Edits to a nanobody against a Veillonella phage tail assembly protein

The target is a phage tail assembly protein from Veillonella, possibly a single domain of it: METIKLVKPIMINDKEVSELHFDFNKLTSADFFDLEQESRMLGEITPNIVWGAKYRAMVAVKACKEKIKFEDIRDLMTFKDVAKITEAAANFLQFLD

The starting nanobody, numbered sequentially along its chain, is: QVQLVESGGGLVQPRGSLRLSCAASGFTFSDYFMSWYRQAPGKEREMVSTIGHKGRLTNYSDSVKGRFTISRDNAKNTVYLHMNSLKPEDTAVYYCNALTLRDLPWGQGTQVTVSS

The two are predicted to dock like this:
Amino acid sequence: METIKLVKPIMINDKEVSELHFDFNKLTSADFFDLEQESRMLGEITPNIVWGAKYRAMVAVKACKEKIKFEDIRDLMTFKDVAKITEAAANFLQFLD
Amino acid sequence: QVQLVESGGGLVQPRGSLRLSCAASGFTFSDYFMSWYRQAPGKEREMVSTIGHKGRLTNYSDSVKGRFTISRDNAKNTVYLHMNSLKPEDTAVYYCNALTLRDLPWGQGTQVTVSS
Repeated sequence: METIKLVKPIMINDKEVSELHFDFNKLTSADFFDLEQESRMLGEITPNIVWGAKYRAMVAVKACKEKIKFEDIRDLMTFKDVAKITEAAANFLQFLD
Repeated sequence: QVQLVESGGGLVQPRGSLRLSCAASGFTFSDYFMSWYRQAPGKEREMVSTIGHKGRLTNYSDSVKGRFTISRDNAKNTVYLHMNSLKPEDTAVYYCNALTLRDLPWGQGTQVTVSS
């Protein structure tokens, strides 16, 4: 479980949230492919999917305990918080064998 | 039981408009991207449009871009397709689906017929 403290709190389902908790290790092989499908539908064009910024954000969405959505990341978070969250997803993806 | 029910189709003249609806039940609607597909006689089913969880991110096939608008109302578990500037080429059965929901059967669809 990974905890990320937000520079700026965000509103999720009418609750103010200042920390997000991610469980990347509960992601399944089906998630790997399903999240690619979703990210491609949002316009992810990166040929090697694990490098895709939208894909990495969607991986974080799936792993997040607070049930954030991609639009919460895009519309509510600071640039720095988005960078933290997508880097956490990228680090998880980097260690897949 | 997971169910999708499409409605709002009909016969319309060229350059006319229609609004399709898809009522969803049996799953957490807001957790899924929703998509519209269509299938013309003798052709494969093709993607028309997809909408993200909160309804602010959308994608369209090139053939409908600028003419069709997808939307969703998560409180009503419903996805919509507003079709403008309809052409005979848009004649098809229209289906909705939840993009990554496993084992979701296609609904019966709703027929759109644009007279030539």

All structures and effects on binding described here are computed, and none has been tested by experiment.

The first mutant combines T50D in CDR2 with L99F in CDR3. In the starting nanobody, Thr50 rests against the target's Met41, and Leu99 lies along Gln37, Glu38 and Met41 of the same target helix. Predicted binding is weaker. The mutant cannot be placed reliably on the target, so its contacts are unknown. A charge beside the nonpolar methionine or an oversized ring could each be responsible.

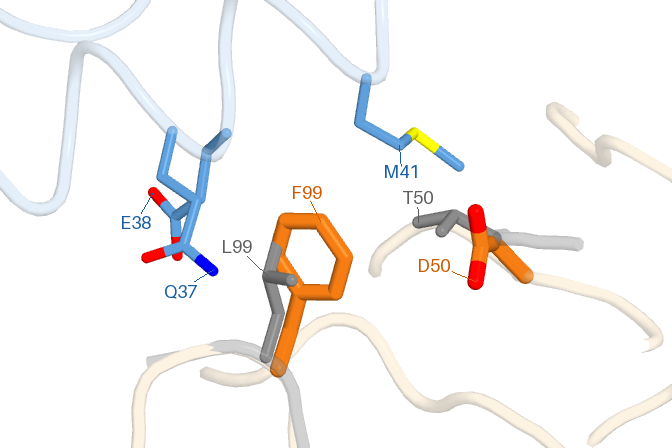
T50D and L99F near target Gln37, Glu38 and Met41, with old side chains in gray, new ones in orange and target residues in blue. These views use one predicted model apiece and draw its polar contacts as dashes; a bond that most other predictions lack is treated as absent in the text.

The next mutant carries D31T, H53F and L57I. Asp31 in CDR1 forms a salt bridge with target Lys69. In CDR2, His53 touches that lysine and makes a backbone hydrogen bond to target Glu71, while Leu57 contacts target Leu42, Phe70, Glu71 and Arg74. Predicted affinity decreases, and no dependable complex emerges. Threonine cannot keep the salt bridge, but the altered shapes at 53 and 57 may matter as much.

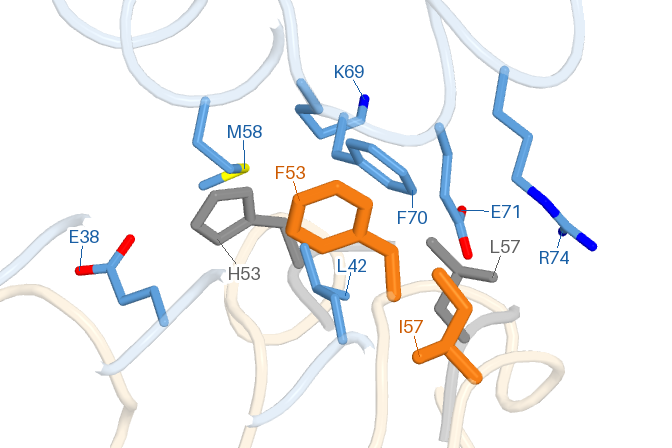
H53F and L57I near target Leu42, Lys69, Phe70, Glu71 and Arg74.

R56E reverses a charge in CDR2, where Arg56 pairs with target Asp75, leans on target Glu71 and bonds to it through the backbone. The predicted effect is negative. The mutant's position on the target is uncertain, but a carboxylate between two acidic residues would probably be repelled.

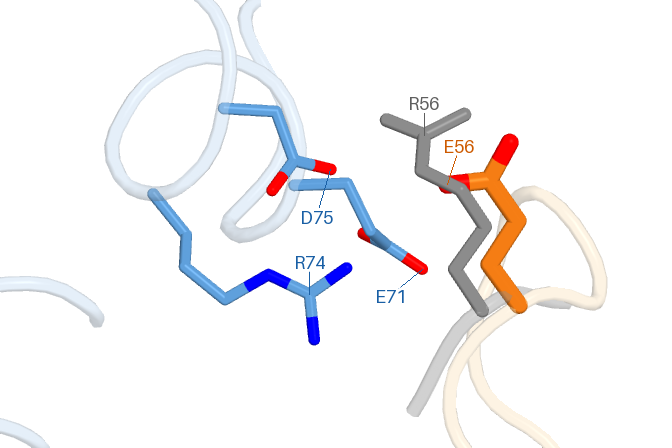
R56E beside target Glu71, Arg74 and Asp75.

L99K replaces the leucine lying against target Gln37, Glu38 and Met41. Predicted affinity is lower, with no trustworthy binding geometry. Although lysine could in principle pair with Glu38, the result suggests that this site needs nonpolar contact more than a complementary charge.

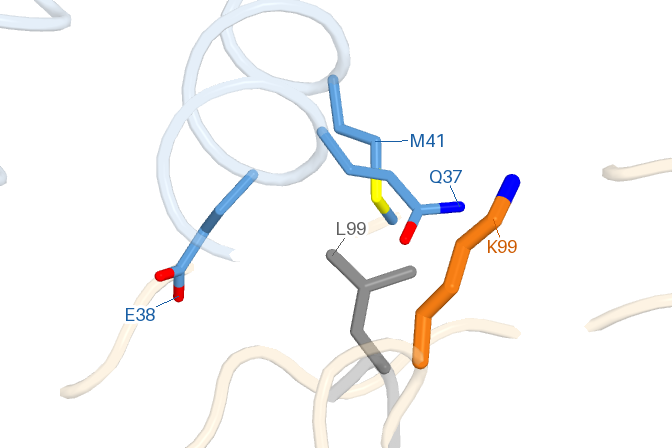
L99K beside target Gln37, Glu38 and Met41.

D31Q, G52H and H53R are made together. Asp31 and His53 both meet target Lys69, His53 also bonds to target Glu71, and Gly52 only grazes that glutamate. This mutant has weaker predicted binding and no well-defined placement. It removes the acidic partner of Lys69, adds a positive charge nearby and puts a ring where there was no side chain, and any of these could contribute.

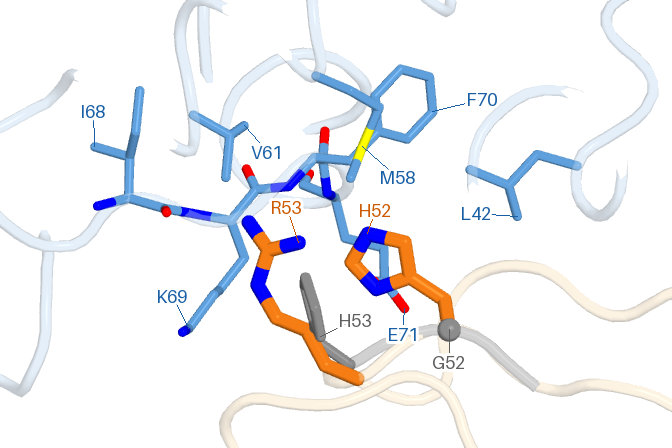
G52H and H53R, laid onto the earlier design's pose, near target Leu42, Lys69, Phe70 and Glu71.

N59V changes a CDR2 asparagine that hydrogen-bonds to the backbone of target Met41. Predicted affinity increases, and the mutant becomes the best design so far. Val59 now rests against Met41, and the binder's Lys54 gains contact with target Asp72, while its Phe33 and Met47 lose touch with target Met58 and Met41, respectively. Nonpolar contact with the methionine appears to be worth more than a hydrogen bond that must compete with water.

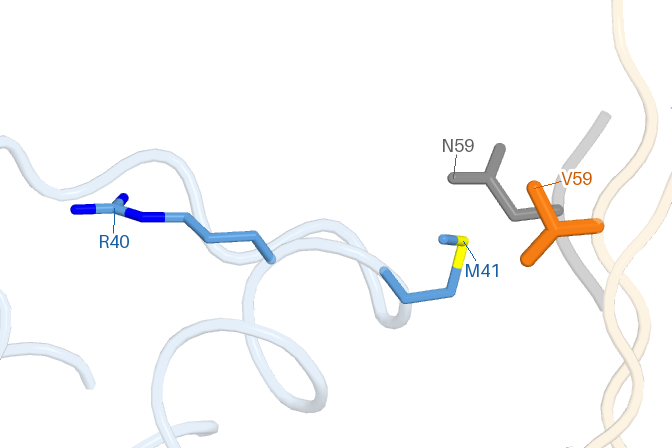
N59V beside target Arg40 and Met41.

With Val59 in place, G55K adds a side chain to the CDR2 glycine that makes a backbone hydrogen bond to target Glu71. The predicted effect is negative despite the acidic surroundings. No reliable complex is obtained, but the loop may need a backbone conformation that glycine adopts more easily than other residues.

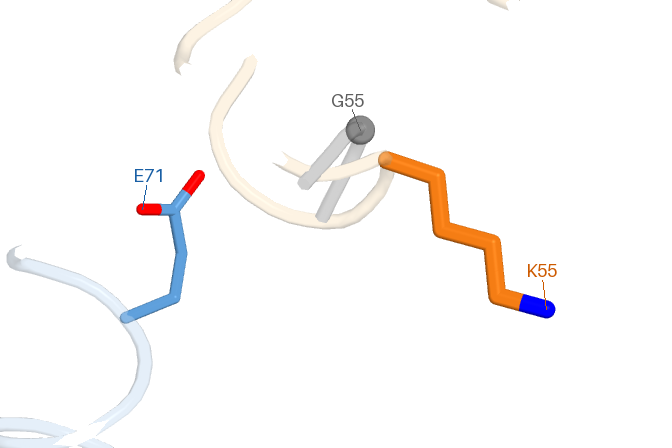
G55K beside target Glu71.

G52T fills out the glycine that only brushes target Glu71. Predicted affinity is essentially unchanged, and the edit is not kept. Thr52 hydrogen-bonds to Glu71, but the binder's Arg56 and Leu57 lose backbone bonds to that residue, and its Lys54 no longer lies against target Asp72. The gain and losses seem to cancel.

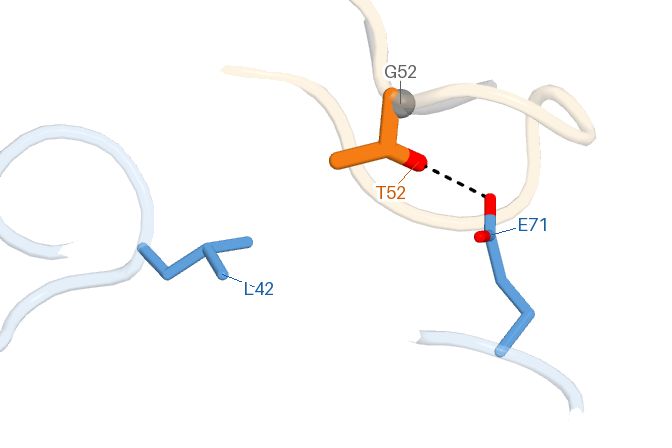
G52T near target Leu42 and Glu71.

F33D replaces the CDR1 ring that sits against target Glu38 and Leu42. Predicted binding is much weaker, and the mutant finds no convincing position. Aspartate probably costs twice over, leaving the leucine uncovered and bringing a negative charge toward the glutamate.

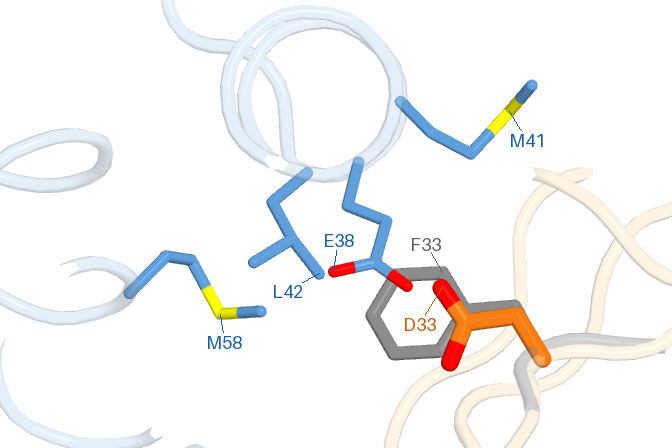
F33D, laid onto the earlier design's pose, near target Glu38, Met41, Leu42 and Met58.

H53S and L57Y alter two CDR2 residues that make backbone hydrogen bonds to target Glu71. His53 also touches target Lys69, and Leu57 fits against target Phe70, Glu71 and Arg74. Predicted affinity decreases sharply. Without a dependable structure, lost contact from the small serine cannot be distinguished from crowding by the large tyrosine.

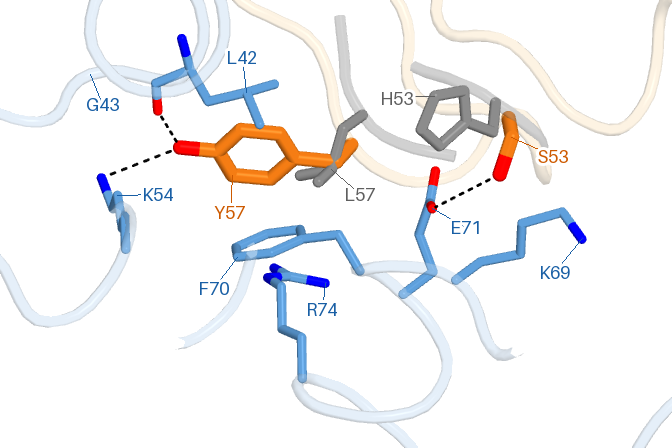
H53S and L57Y near target Leu42, Lys69, Phe70, Glu71 and Arg74.

Another mutant combines K54R, R56T and R102K. Lys54 lies along target Lys69 and Glu71 and pairs with Asp72, Arg56 bonds to target Glu71 and pairs with Asp75, and Arg102 in CDR3 pairs with target Asp34. The predicted effect is neutral, so the best design so far stands. Arg54 keeps the lysine's contacts, while Lys102 has no lasting partner. Thr56 hydrogen-bonds to Glu71 and Asp75 and makes backbone bonds to target Glu71 and Arg74. These may substitute for the salt bridge, suggesting that position 56 can do without a positive charge, at least in this combination.

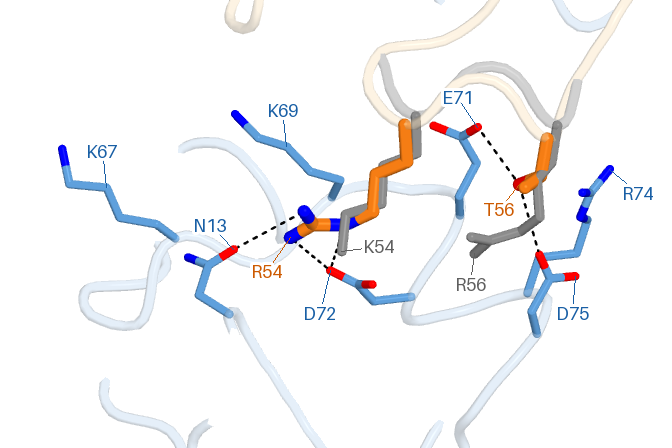
K54R and R56T near target Lys69, Glu71, Asp72, Arg74 and Asp75.

F33Y and L99M both face the target helix bearing Glu38. Phe33 contacts target Glu38 and Leu42, and Leu99 contacts target Gln37, Glu38 and Met41. Predicted affinity is much higher, and both edits are carried forward with Val59. Each new residue keeps its predecessor's partners. Elsewhere, the binder's Met47 regains target Met41 and Val59 reaches target Leu42, while Lys54 loses its close packing with target Asp72. Flexible methionine may fit the helix more snugly, and tyrosine's hydroxyl may suit a partly polar site, but the contacts do not explain the size of the gain or which edit supplies it.

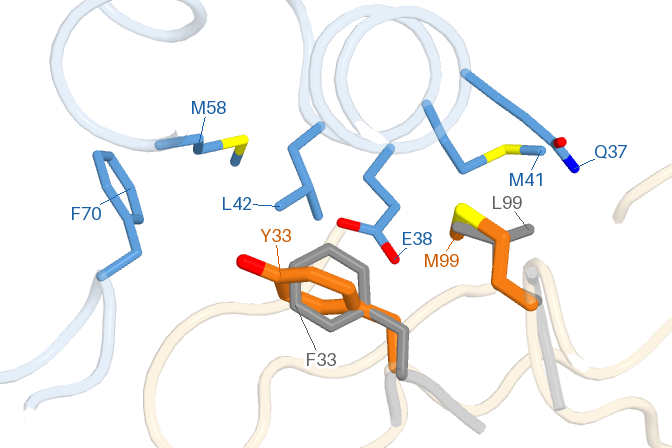
F33Y and L99M near target Gln37, Glu38, Met41, Leu42 and Met58.

R56Y puts a ring in place of the arginine that lies against target Glu71 and Asp75, bonding to the first and forming a salt bridge with the second. The predicted effect is strongly negative, and the complex is poorly defined. Tyrosine loses the charge and is probably too bulky and rigid to make the short-range hydrogen bonds seen with threonine.

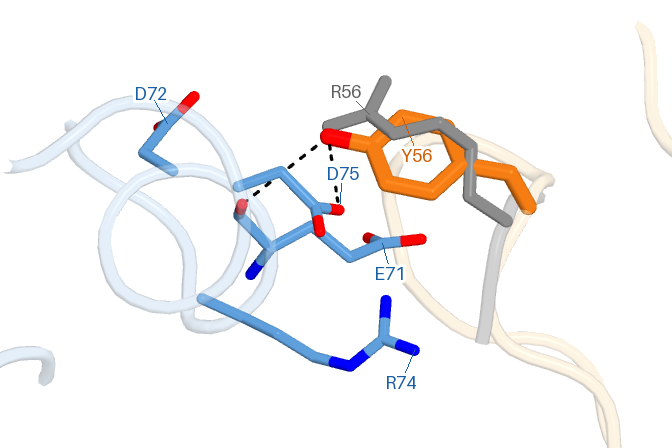
R56Y beside target Glu71, Asp72, Arg74 and Asp75.

Y33F, G55A and R102Y span all three CDRs. Tyr33 covers target Glu38 and Leu42, Gly55 makes its backbone bond to target Glu71, and Arg102 pairs with target Asp34. Predicted binding is far weaker, with no reliable placement. Phenylalanine was accommodated in earlier designs, and the result with G55K casts suspicion on alanine, but none of the edits is isolated here.

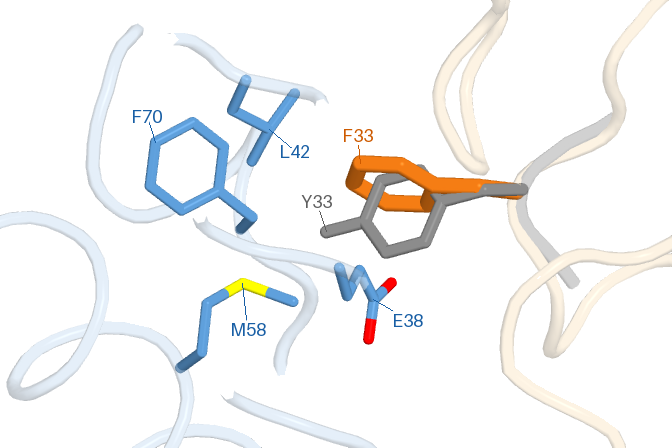
Y33F near target Glu38, Leu42, Met58 and Phe70.

Y33D, R56K and M99L are combined next. Tyr33 and Met99 together cover target Gln37, Glu38, Met41 and Leu42, and Arg56 engages target Glu71 and Asp75. Predicted affinity is much lower, and the mutant's contacts cannot be established. Aspartate at 33 was very costly on its own earlier and could account for this, so little can be concluded about the other two edits.

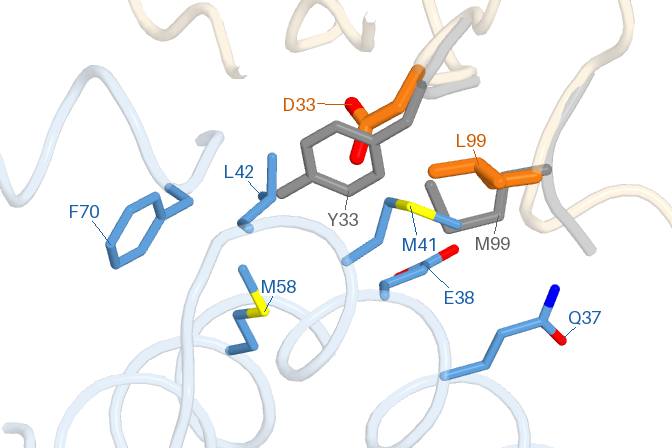
Y33D and M99L, laid onto the earlier design's pose, near target Gln37, Glu38, Met41 and Leu42.

The following mutant carries G52T, K54R and T100N. Gly52 hardly reaches target Glu71, and Lys54 contacts target Lys69 and Glu71 and pairs with Asp72. Thr100 in CDR3 touches target Asp34, Gln37 and Glu38 and hydrogen-bonds to the last. Predicted binding is stronger, and all three edits join the best design so far. Thr52 bonds to Glu71 and touches target Leu42. Arg54 keeps the salt bridge, lies closer against Asp72 and reaches the backbone of target Lys67. Asn100 trades Gln37 and Glu38 for a bond to the backbone of Asp34. The binder's Val59 replaces Met47 against target Met41, while Arg56 and Leu57 lose packing with target Asp75 and Leu42, respectively. The added hydrogen bonds may explain the gain, but G52T alone was neutral earlier, as was a mutant containing K54R, and no single edit can be credited.

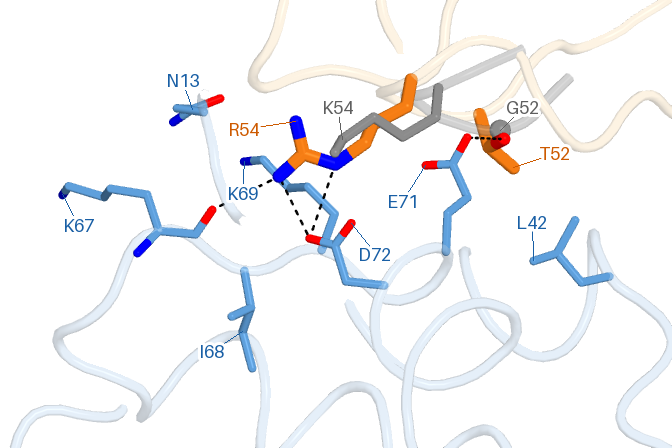
G52T and K54R near target Leu42, Lys67, Lys69, Glu71 and Asp72.

Y33K exchanges the ring against target Glu38 and Leu42 for a positively charged chain. Predicted affinity decreases greatly. Lys33 does form a salt bridge with Glu38, but it leaves Leu42. The binder's Asn100 switches its hydrogen bond from target Asp34 to Glu38, and packing shifts from Arg54 on target Asp72 to Arg56 on target Asp75. With charges of both signs now disfavored at 33, the aromatic surface seems to be what matters.

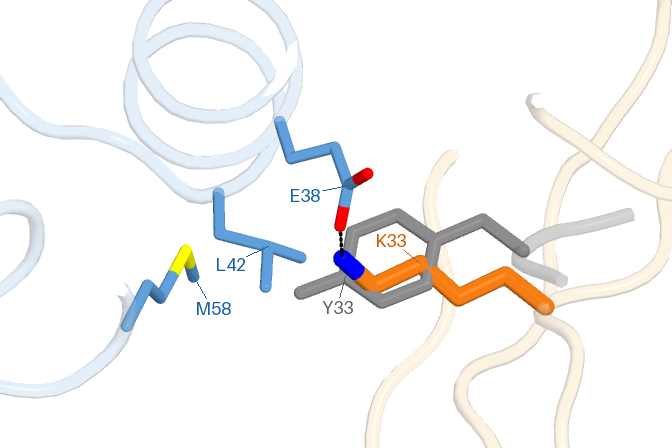
Y33K near target Glu38, Leu42 and Met58.

T50I enlarges the threonine that rests on target Met41. The predicted effect is negative. Ile50 still touches the methionine, but the binder's Val59 no longer does. The extra bulk may displace a useful neighbor, so a more hydrophobic residue need not improve even a nonpolar contact.

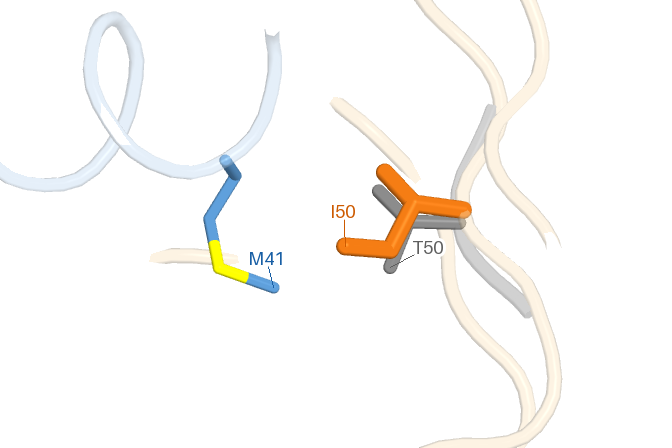
T50I beside target Met41.

R102K shortens the basic residue that pairs with target Asp34. Predicted affinity stays about the same, and the edit is not adopted. Lys102 makes no persistent contact with the target, which suggests that this salt bridge contributes little.

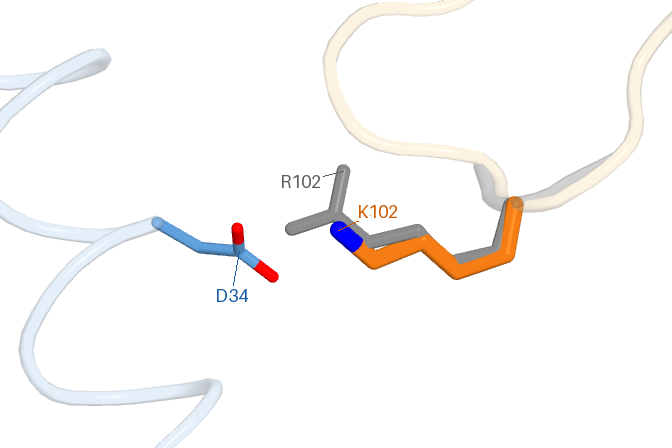
R102K near target Asp34.

The best design overall carries F33Y, G52T, K54R, N59V, L99M and T100N. Its interface is modeled with confidence, and its predicted affinity is much higher than that of the starting nanobody. Its sequence is: QVQLVESGGGLVQPRGSLRLSCAASGFTFSDYYMSWYRQAPGKEREMVSTITHRGRLTVYSDSVKGRFTISRDNAKNTVYLHMNSLKPEDTAVYYCNAMNLRDLPWGQGTQVTVSS

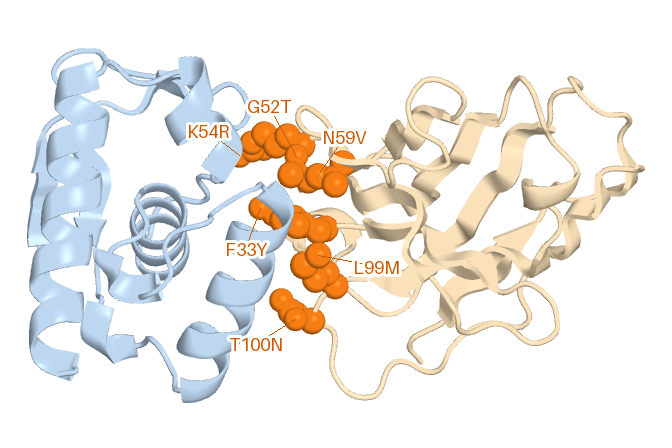
The final complex, with the target in pale blue, the binder in pale orange and side chains that differ from the start as orange spheres.

The predictions favor a binder that covers the target's Met41 and Leu42 with well-fitted, uncharged side chains. They favor an aromatic ring at binder position 33, a small threonine at 50, valine at 59 and a nonpolar chain at 99, with Tyr33 and Met99 together giving the largest gain. Charged residues at 33 or 99 and extra bulk at 50 are best avoided, even where a new salt bridge looks possible.

On the target's acidic patch of Glu71, Asp72 and Asp75, the predictions favor a CDR2 loop that keeps its backbone hydrogen bonds to Glu71. This calls for glycine at 55, a basic residue at 54, and arginine or possibly a small hydrogen-bonding residue at 56, where glutamate and tyrosine are disfavored. Thr52, Arg54 and Asn100 are favored as a set. Asp31, His53 and Leu57 are reasonable to retain, although they were changed only in combinations, while the salt bridge from position 102 appears dispensable.